# A nanobody against 5-carboxymethyl-2-hydroxymuconate isomerase

The target is 5-carboxymethyl-2-hydroxymuconate isomerase from Armatimonadota: MPHIHLITSADLVENVDIPDILGKLVRELGAFESVRPRRIKAYHTLHNNWSMGEGAPPGFVHCQVLIKAGRTPELIESIREVLFATLVECFGKSYGEKEAAISLEVRELSENGYVSVLPIGLDGD

The starting nanobody, numbered sequentially rather than by an antibody scheme: QLQLVESGGGLVQAGGSMRLSCAASRNPANLSVGWHRQAPGKQRELVAKIFIILTSYADSVKGRFTISRDNTKNTVYLQMNSLKVEDTAVYYCAAKNLYKGKTYWGQGTQVTVSS

Folding the sequences together gives this model.
Amino acid sequence: MPHIHLITSADLVENVDIPDILGKLVRELGAFESVRPRRIKAYHTLHNNWSMGEGAPPGFVHCQVLIKAGRTPELIESIREVLFATLVECFGKSYGEKEAAISLEVRELSENGYVSVLPIGLDGD
Amino acid sequence: QLQLVESGGGLVQAGGSMRLSCAASRNPANLSVGWHRQAPGKQRELVAKIFIILTSYADSVKGRFTISRDNTKNTVYLQMNSLKVEDTAVYYCAAKNLYKGKTYWGQGTQVTVSS
């Protein structure tokens, strides 16, 4: 049931590549044996108004990854490592030019508070 | 099957430099590759690792050690500068498939820093 929420400030040159970046994040998460690719949703929010702390880069990239509860700490760390490396690569120009701070967080979906359904016929093997 | 072979260790005076190599039997481009070390009587510790373009270092070696990779040679390097006696250890190369959790280890190479 993973969700990938990519959040960017509007000043980043890579914002034109967002559809491709979301696709890459989906593919990388879907490459984990314990993740079902058809359950992944990735989406983006663009912020036209933002503020950075003193001395920070002028813009930011933040990614929130919500996964099924009960995953091992090792799997969570591996997902974090793979997706963060992917994110830094995708925003490599902004990162290398000190135009963006990049962060990623992996969180667990509420076991008692999360439900989902796929259309009939898409939950198959 | 992935095989890792370390080389480049030996004896060096404190303040000196040394470069370790880890040759992989297959292309390691999608693996997290790192150097670990184990001094006598101590636990093995991660020294440096590289995954894609990201690197990280133990605090004790930051600014002195540099990890790099040459994917055309299937090789990962550890450049060690400003060596200290406490850097004396067996250095192991490790490669991890993060998607599957499997780790491959080399046999290790001895680094000895004399005062």

All structures and binding outcomes here are computed predictions, not measurements.

## CDR3 against the target's helices and loop

The first variant makes two substitutions in the nanobody's CDR3, L98->Y and G101->L. In the starting design, our initial reference, L98 rests on S78, E81 and V82 of a target helix, while G101 only grazes target E74. Is this variant expected to bind the target worse?

Prediction: No, better. Y98 keeps the same partners, and L101 lies against target E74 and L75. The larger side chains probably cover more of the helix, though their contributions cannot be separated here. This variant becomes the reference.

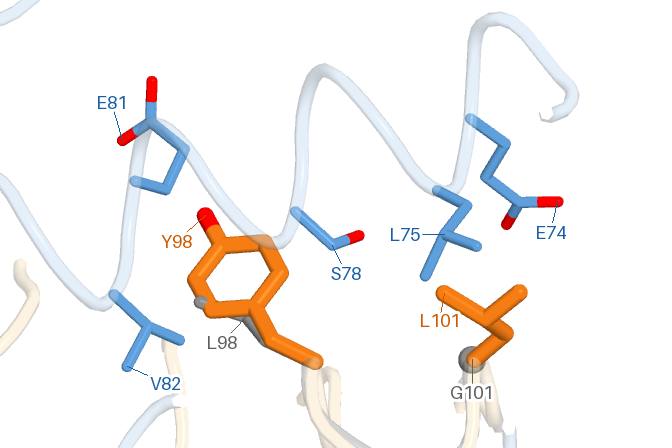
L98->Y and G101->L, with old side chains in gray, new ones in orange, and target E74, L75, S78, E81 and V82 in blue. In every panel, a dashed line is a polar contact in that particular model; only those that persist from model to model count as bonds in the text.

Y98->S shrinks the nanobody side chain that covers target S78, E81 and V82. True or false: this substitution strengthens predicted binding.

Prediction: False; binding gets much weaker. Serine only skims those residues and target F32. Nanobody K96 also trades its salt bridge with target E74 for a hydrogen bond to S78. The site appears to need bulk that a hydroxyl on a short stalk cannot supply, so Y98 stays.

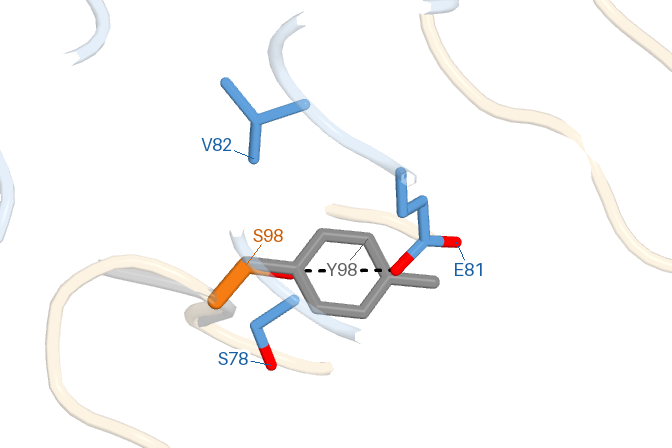
Y98->S beside target S78, E81 and V82.

Nanobody Y99 hydrogen-bonds to target E28, nestles against A31, F32 and V82, and shares a backbone hydrogen bond with E33 in a target loop. Is Y99->N predicted to be affinity-enhancing, affinity-reducing or affinity-neutral?

Prediction: Strongly affinity-reducing. Asparagine scarcely reaches target E28, A31 and F32, and nanobody K96, K100 and L101 lose contacts too, although I53 gains one with target E89. A short polar group probably leaves the site underfilled and CDR3 poorly seated. The reference stands.

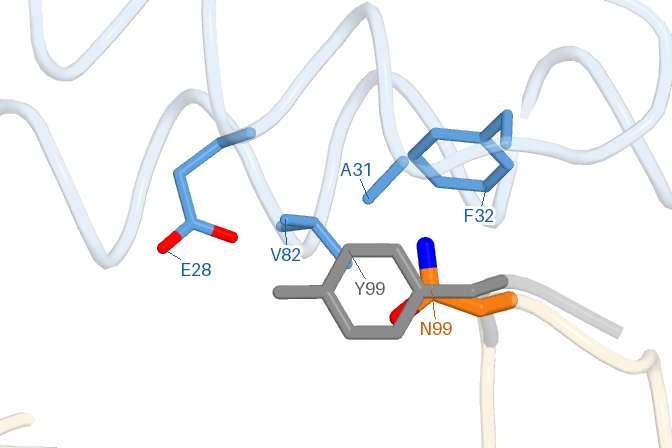
Y99->N beside target E28, A31, F32 and V82.

L101->D puts an acid where the nanobody's leucine meets target E74 and L75. Should we expect this variant to bind worse?

Prediction: Yes, worse. Aspartate leaves L75 and only brushes E74, while the salt bridge from nanobody K96 and the backbone bond from Y99 disappear. Lost hydrophobic contact is a likely cause, perhaps compounded by repulsion from E74. L101 is kept.

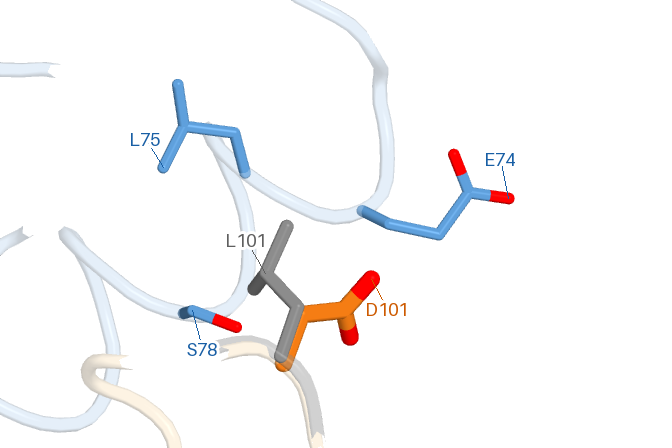
L101->D near target E74, L75 and S78.

K100->E reverses the charge of a CDR3 residue that leans on E33 in the target loop. True or false: the substitution improves modelled binding.

Prediction: False; binding gets weaker. E100 finds no lasting contact, and neighbouring Y99 loses its backbone bond to target E33. The two acids plausibly repel each other and ease the loops apart. K100 remains.

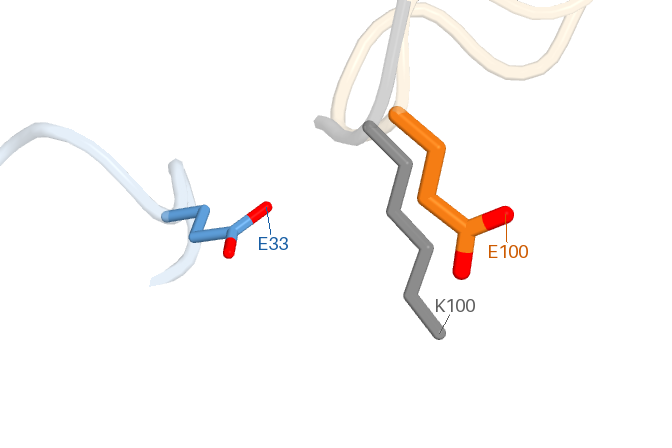
K100->E near target E33.

Y99->I places a branched hydrophobic residue where the nanobody's tyrosine bonds with target E28 and E33 and touches A31, F32 and V82. Does it enhance, reduce or preserve predicted affinity?

Prediction: It reduces affinity greatly. Isoleucine retains A31 and F32 but loses V82 and both hydrogen bonds, and nanobody K96, K100 and L101 again give up contacts. Hydrophobicity without reach seems insufficient, and the reference is unchanged.

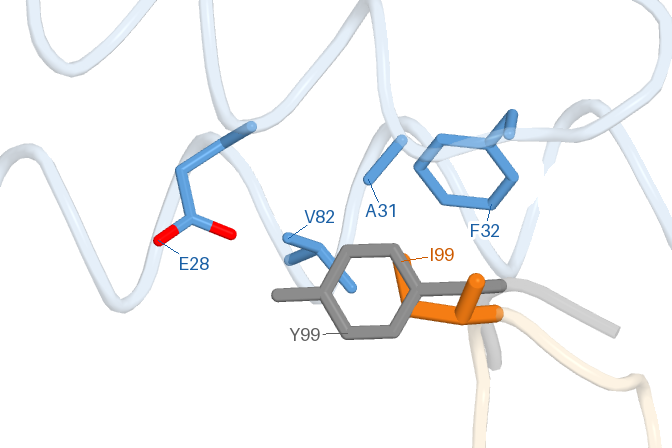
Y99->I with target E28, A31, F32 and V82.

Y99->M offers a longer, flexible chain in place of the same ring, which spans from target E28 to V82. Is this variant predicted to bind worse?

Prediction: Yes, worse, though by less than with asparagine or isoleucine. Methionine touches target A31, F32 and V82 but makes neither hydrogen bond, while nanobody K96 gains a salt bridge to target E77. Reaching V82 may soften the loss. Tyrosine, which combines that reach with hydrogen bonding, stays.

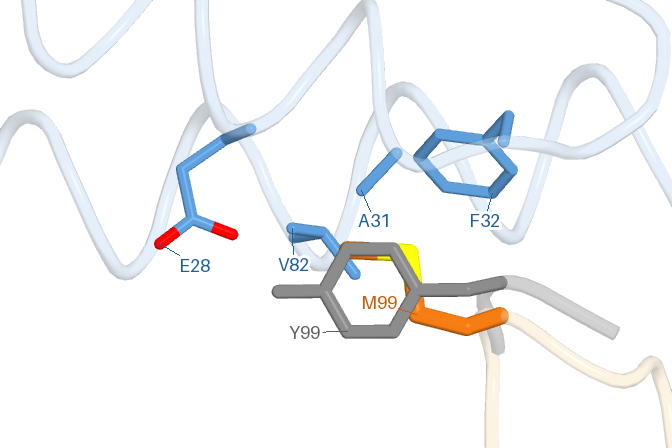
Y99->M with target E28, A31, F32 and V82.

## CDR2 and CDR3 along the helix from E74 to E89

In the nanobody's CDR2, K49 forms a salt bridge with target E81, and F51 lies across E81, V82 and A85. True or false: K49->H together with F51->T strengthens predicted binding.

Prediction: False; binding gets far weaker. H49 has no stable partner, while T51 and the backbones of nanobody I52 and I53 hydrogen-bond to E81. In this shifted pose, I53 leaves target V88, and L54 leaves target F84 and A85. The new bonds apparently cannot repay the lost packing and salt bridge. Neither substitution can be blamed alone, and neither is kept.

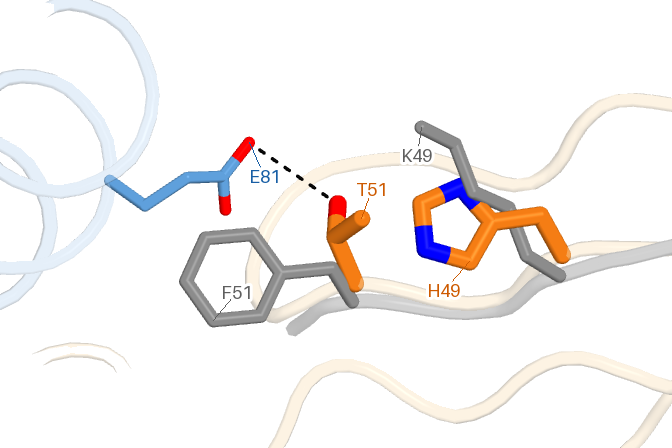
K49->H and F51->T near target E81, with the old nanobody superimposed on the new pose.

Nanobody L54 contacts target F84, A85 and V88, while L101 contacts target E74 and L75. Is L54->W with L101->N expected to be affinity-enhancing, affinity-reducing or affinity-neutral?

Prediction: Affinity-reducing. W54 keeps the same partners, but N101 only grazes E74, and CDR3 loses its salt bridge to E74 and its contacts with target E33. The resemblance to L101->D points toward position 101, although the tryptophan's own effect is unknown. Both leucines remain.

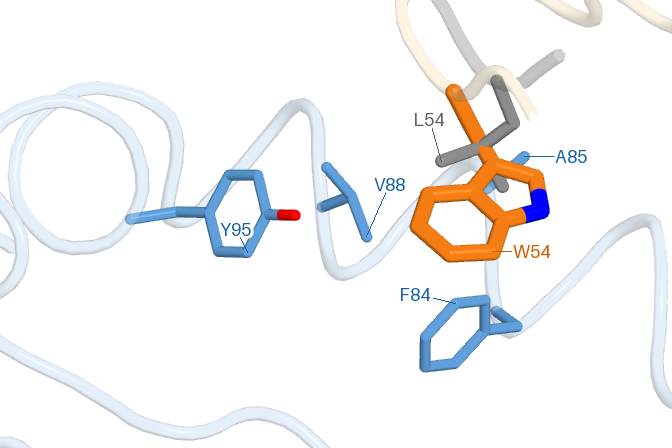
L54->W beside target F84, A85, V88 and Y95.

L101->K brings a positive charge to the nanobody position that rests on target E74 and L75. Will the modelled variant bind worse?

Prediction: Yes, worse. K101 touches E74 and forms a salt bridge with it, but nanobody K96 loses its own, and contacts with target L75 and E33 vanish. Lysine seems merely to take over an existing charge pair while giving up hydrophobic contact. The reference keeps L101.

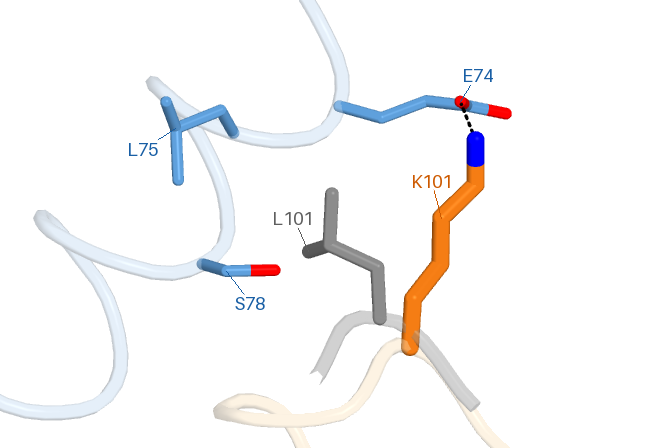
L101->K near target E74, L75 and S78.

F51->Y adds a hydroxyl to the CDR2 ring that covers target E81, V82 and A85. True or false: this strengthens computed binding.

Prediction: True, binding improves. Y51 has the same partners and no new hydrogen bond, so the contacts do not explain the gain. A ring with a polar tip may simply suit a partly charged surface. This variant becomes the reference.

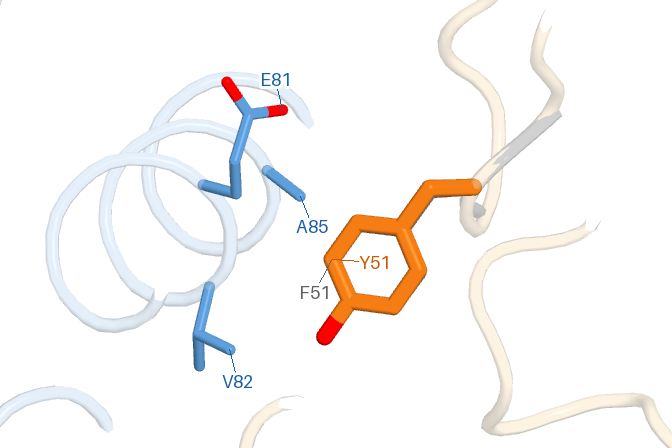
F51->Y against target E81, V82 and A85.

I52->V trims a carbon from the CDR2 side chain touching target A85 and E89. Is its predicted effect affinity-enhancing, affinity-reducing or affinity-neutral?

Prediction: About affinity-neutral. Valine reaches both target residues, suggesting that isoleucine's extra carbon contributes little. The reference stays as it is.

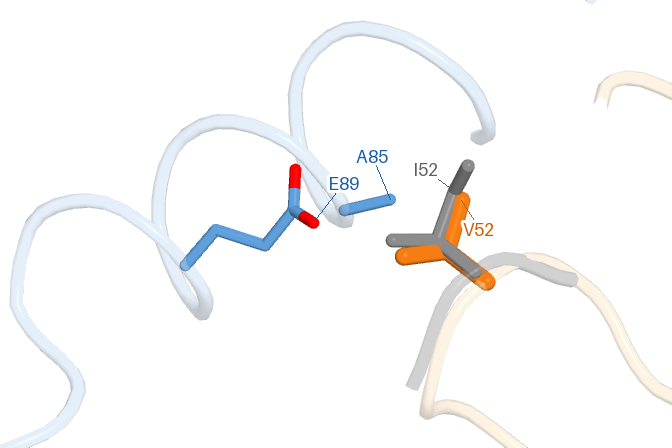
I52->V beside target A85 and E89.

The next variant pairs K96->Y with Y98->Q in CDR3. K96 touches target E74 and forms a salt bridge with it, while Y98 covers target S78, E81 and V82. Is the pair expected to bind worse?

Prediction: Yes, much worse. Y96 hydrogen-bonds to E74 and S78, and Q98 hydrogen-bonds to E81 while touching S78 and V82. Nanobody I52, however, loses target A85 and E89. Hydrogen bonds, which must compete with water, probably compensate poorly for losing a charge pair and a ring together. Both substitutions are dropped.

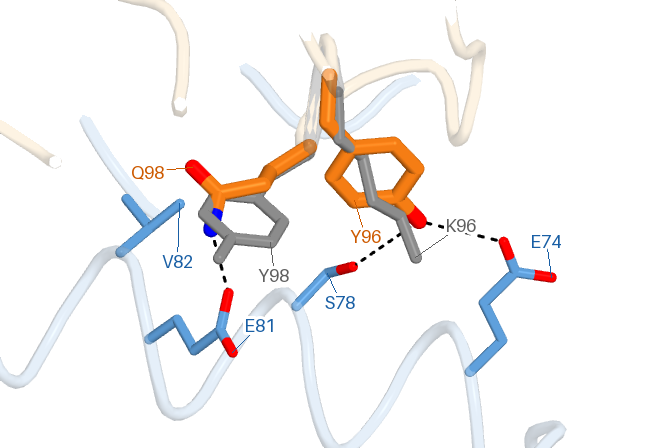
K96->Y and Y98->Q along target E74, S78, E81 and V82.

I52->K gives the nanobody a long, charged side chain where isoleucine meets target A85 and E89. True or false: predicted binding strengthens.

Prediction: True, binding improves. K52 touches the same residues without forming a salt bridge, so direct contacts leave the gain unexplained. Its hydrocarbon stem may preserve the packing while its charge complements the acidic surroundings. K52 joins the reference.

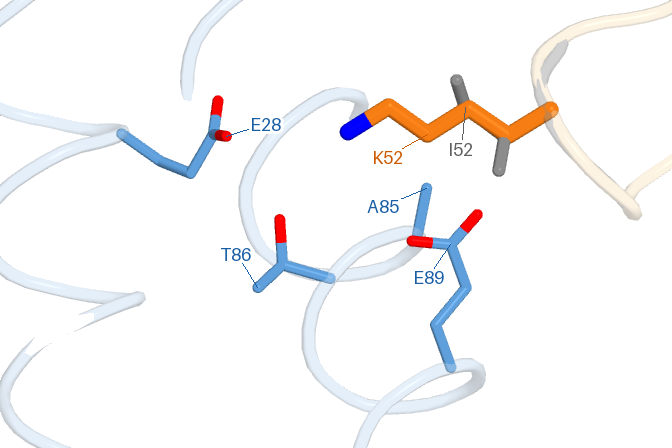
I52->K near target E28, A85, T86 and E89.

## The aromatic residues around target V82

Nanobody Y51 lies on target E81, V82 and A85, and Y98 now touches target F32 as well as S78, E81 and V82. Is Y51->K with Y98->H modelled as affinity-enhancing, affinity-reducing or affinity-neutral?

Prediction: Strongly affinity-reducing. K51 keeps V82 and A85 but loses E81, and nanobody K96 no longer packs against target E74. H98 retains its partners and adds a hydrogen bond to S78, while K52 gains a salt bridge to target E89. The broad tyrosine rings may be worth more than these polar gains, though the pair hides each one's share. Both tyrosines stay.

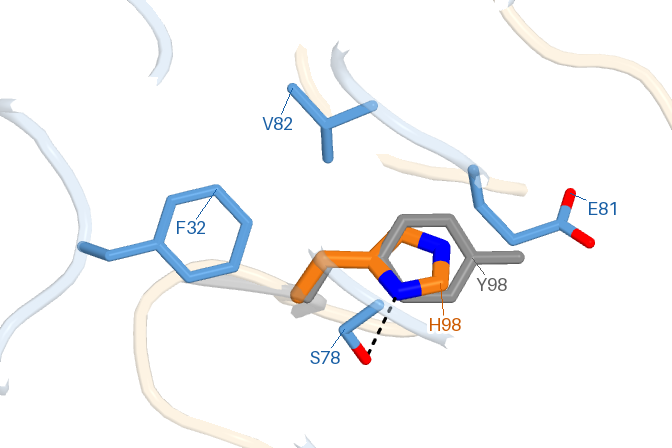
Y98->H against target F32, S78, E81 and V82.

Y98->F removes the hydroxyl from that same CDR3 ring, while Y99->K replaces the residue that bonds with target E28 and E33 and touches A31, F32 and V82. True or false: together they strengthen predicted binding.

Prediction: False; binding gets far weaker. F98 loses target F32. K99 forms a salt bridge with E28 and keeps A31 and F32, but gives up V82 and the backbone bond to E33. Earlier variants make position 99 the likelier cause, although this pair does not isolate it. The reference holds.

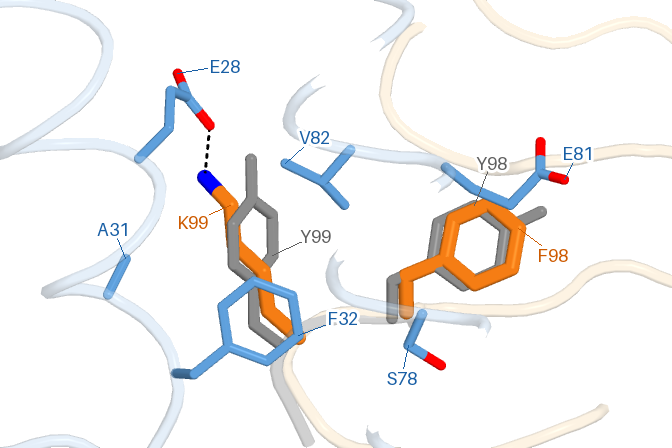
Y98->F and Y99->K among target E28, A31, F32, S78, E81 and V82.

Y51->R sets a positive charge in place of the nanobody ring on target E81, V82 and A85. Is this variant predicted to bind worse?

Prediction: Yes, far worse. Arginine retains only A85 and makes no salt bridge to E81. Nanobody K52 gains contact with target T86 and a salt bridge to E89, but also nears the like charge of target K24. A ring covering the helix seems to matter more than charge at position 51, so Y51 stays.

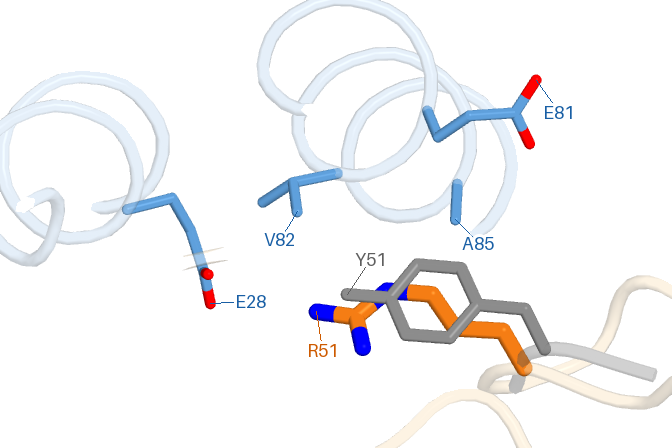
Y51->R near target E28, E81, V82 and A85.

## The whole interface

The best design carries F51->Y, I52->K, L98->Y and G101->L, and is predicted to bind far better than the starting nanobody.

Its sequence is: QLQLVESGGGLVQAGGSMRLSCAASRNPANLSVGWHRQAPGKQRELVAKIYKILTSYADSVKGRFTISRDNTKNTVYLQMNSLKVEDTAVYYCAAKNYYKLKTYWGQGTQVTVSS

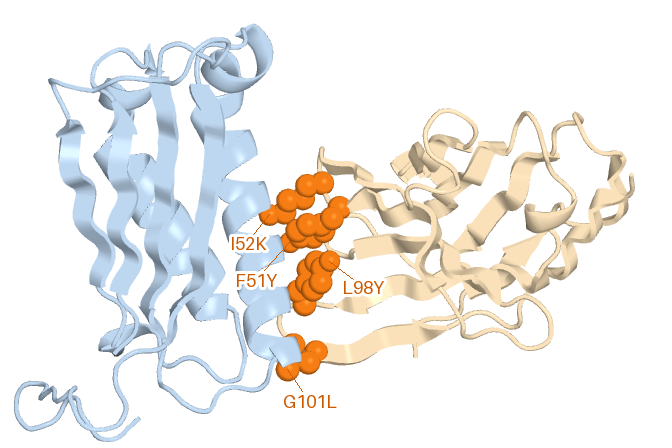
The final complex, with the target in pale blue, the nanobody in pale orange, and side chains that differ from the start as orange spheres.

The predictions favor tyrosines at nanobody positions 51, 98 and 99, gathered around target V82. Y99 also hydrogen-bonds to target E28 and the backbone of E33, and no replacement tried matches it. On one flank, nanobody L101 supplies hydrophobic contact with target L75. On the other, nanobody I53 and L54 together cover target F84, A85 and V88, although neither is tested alone.

Around this core, the predictions favor lysines facing the target's acids: nanobody K49 and K96 in salt bridges with E81 and E74, and nanobody K52 and K100 beside E89 and E33. They disfavor acids at positions 100 and 101, a polar residue in place of L101, and trading a central tyrosine for a smaller or charged side chain, even when that trade brings a new hydrogen bond or salt bridge.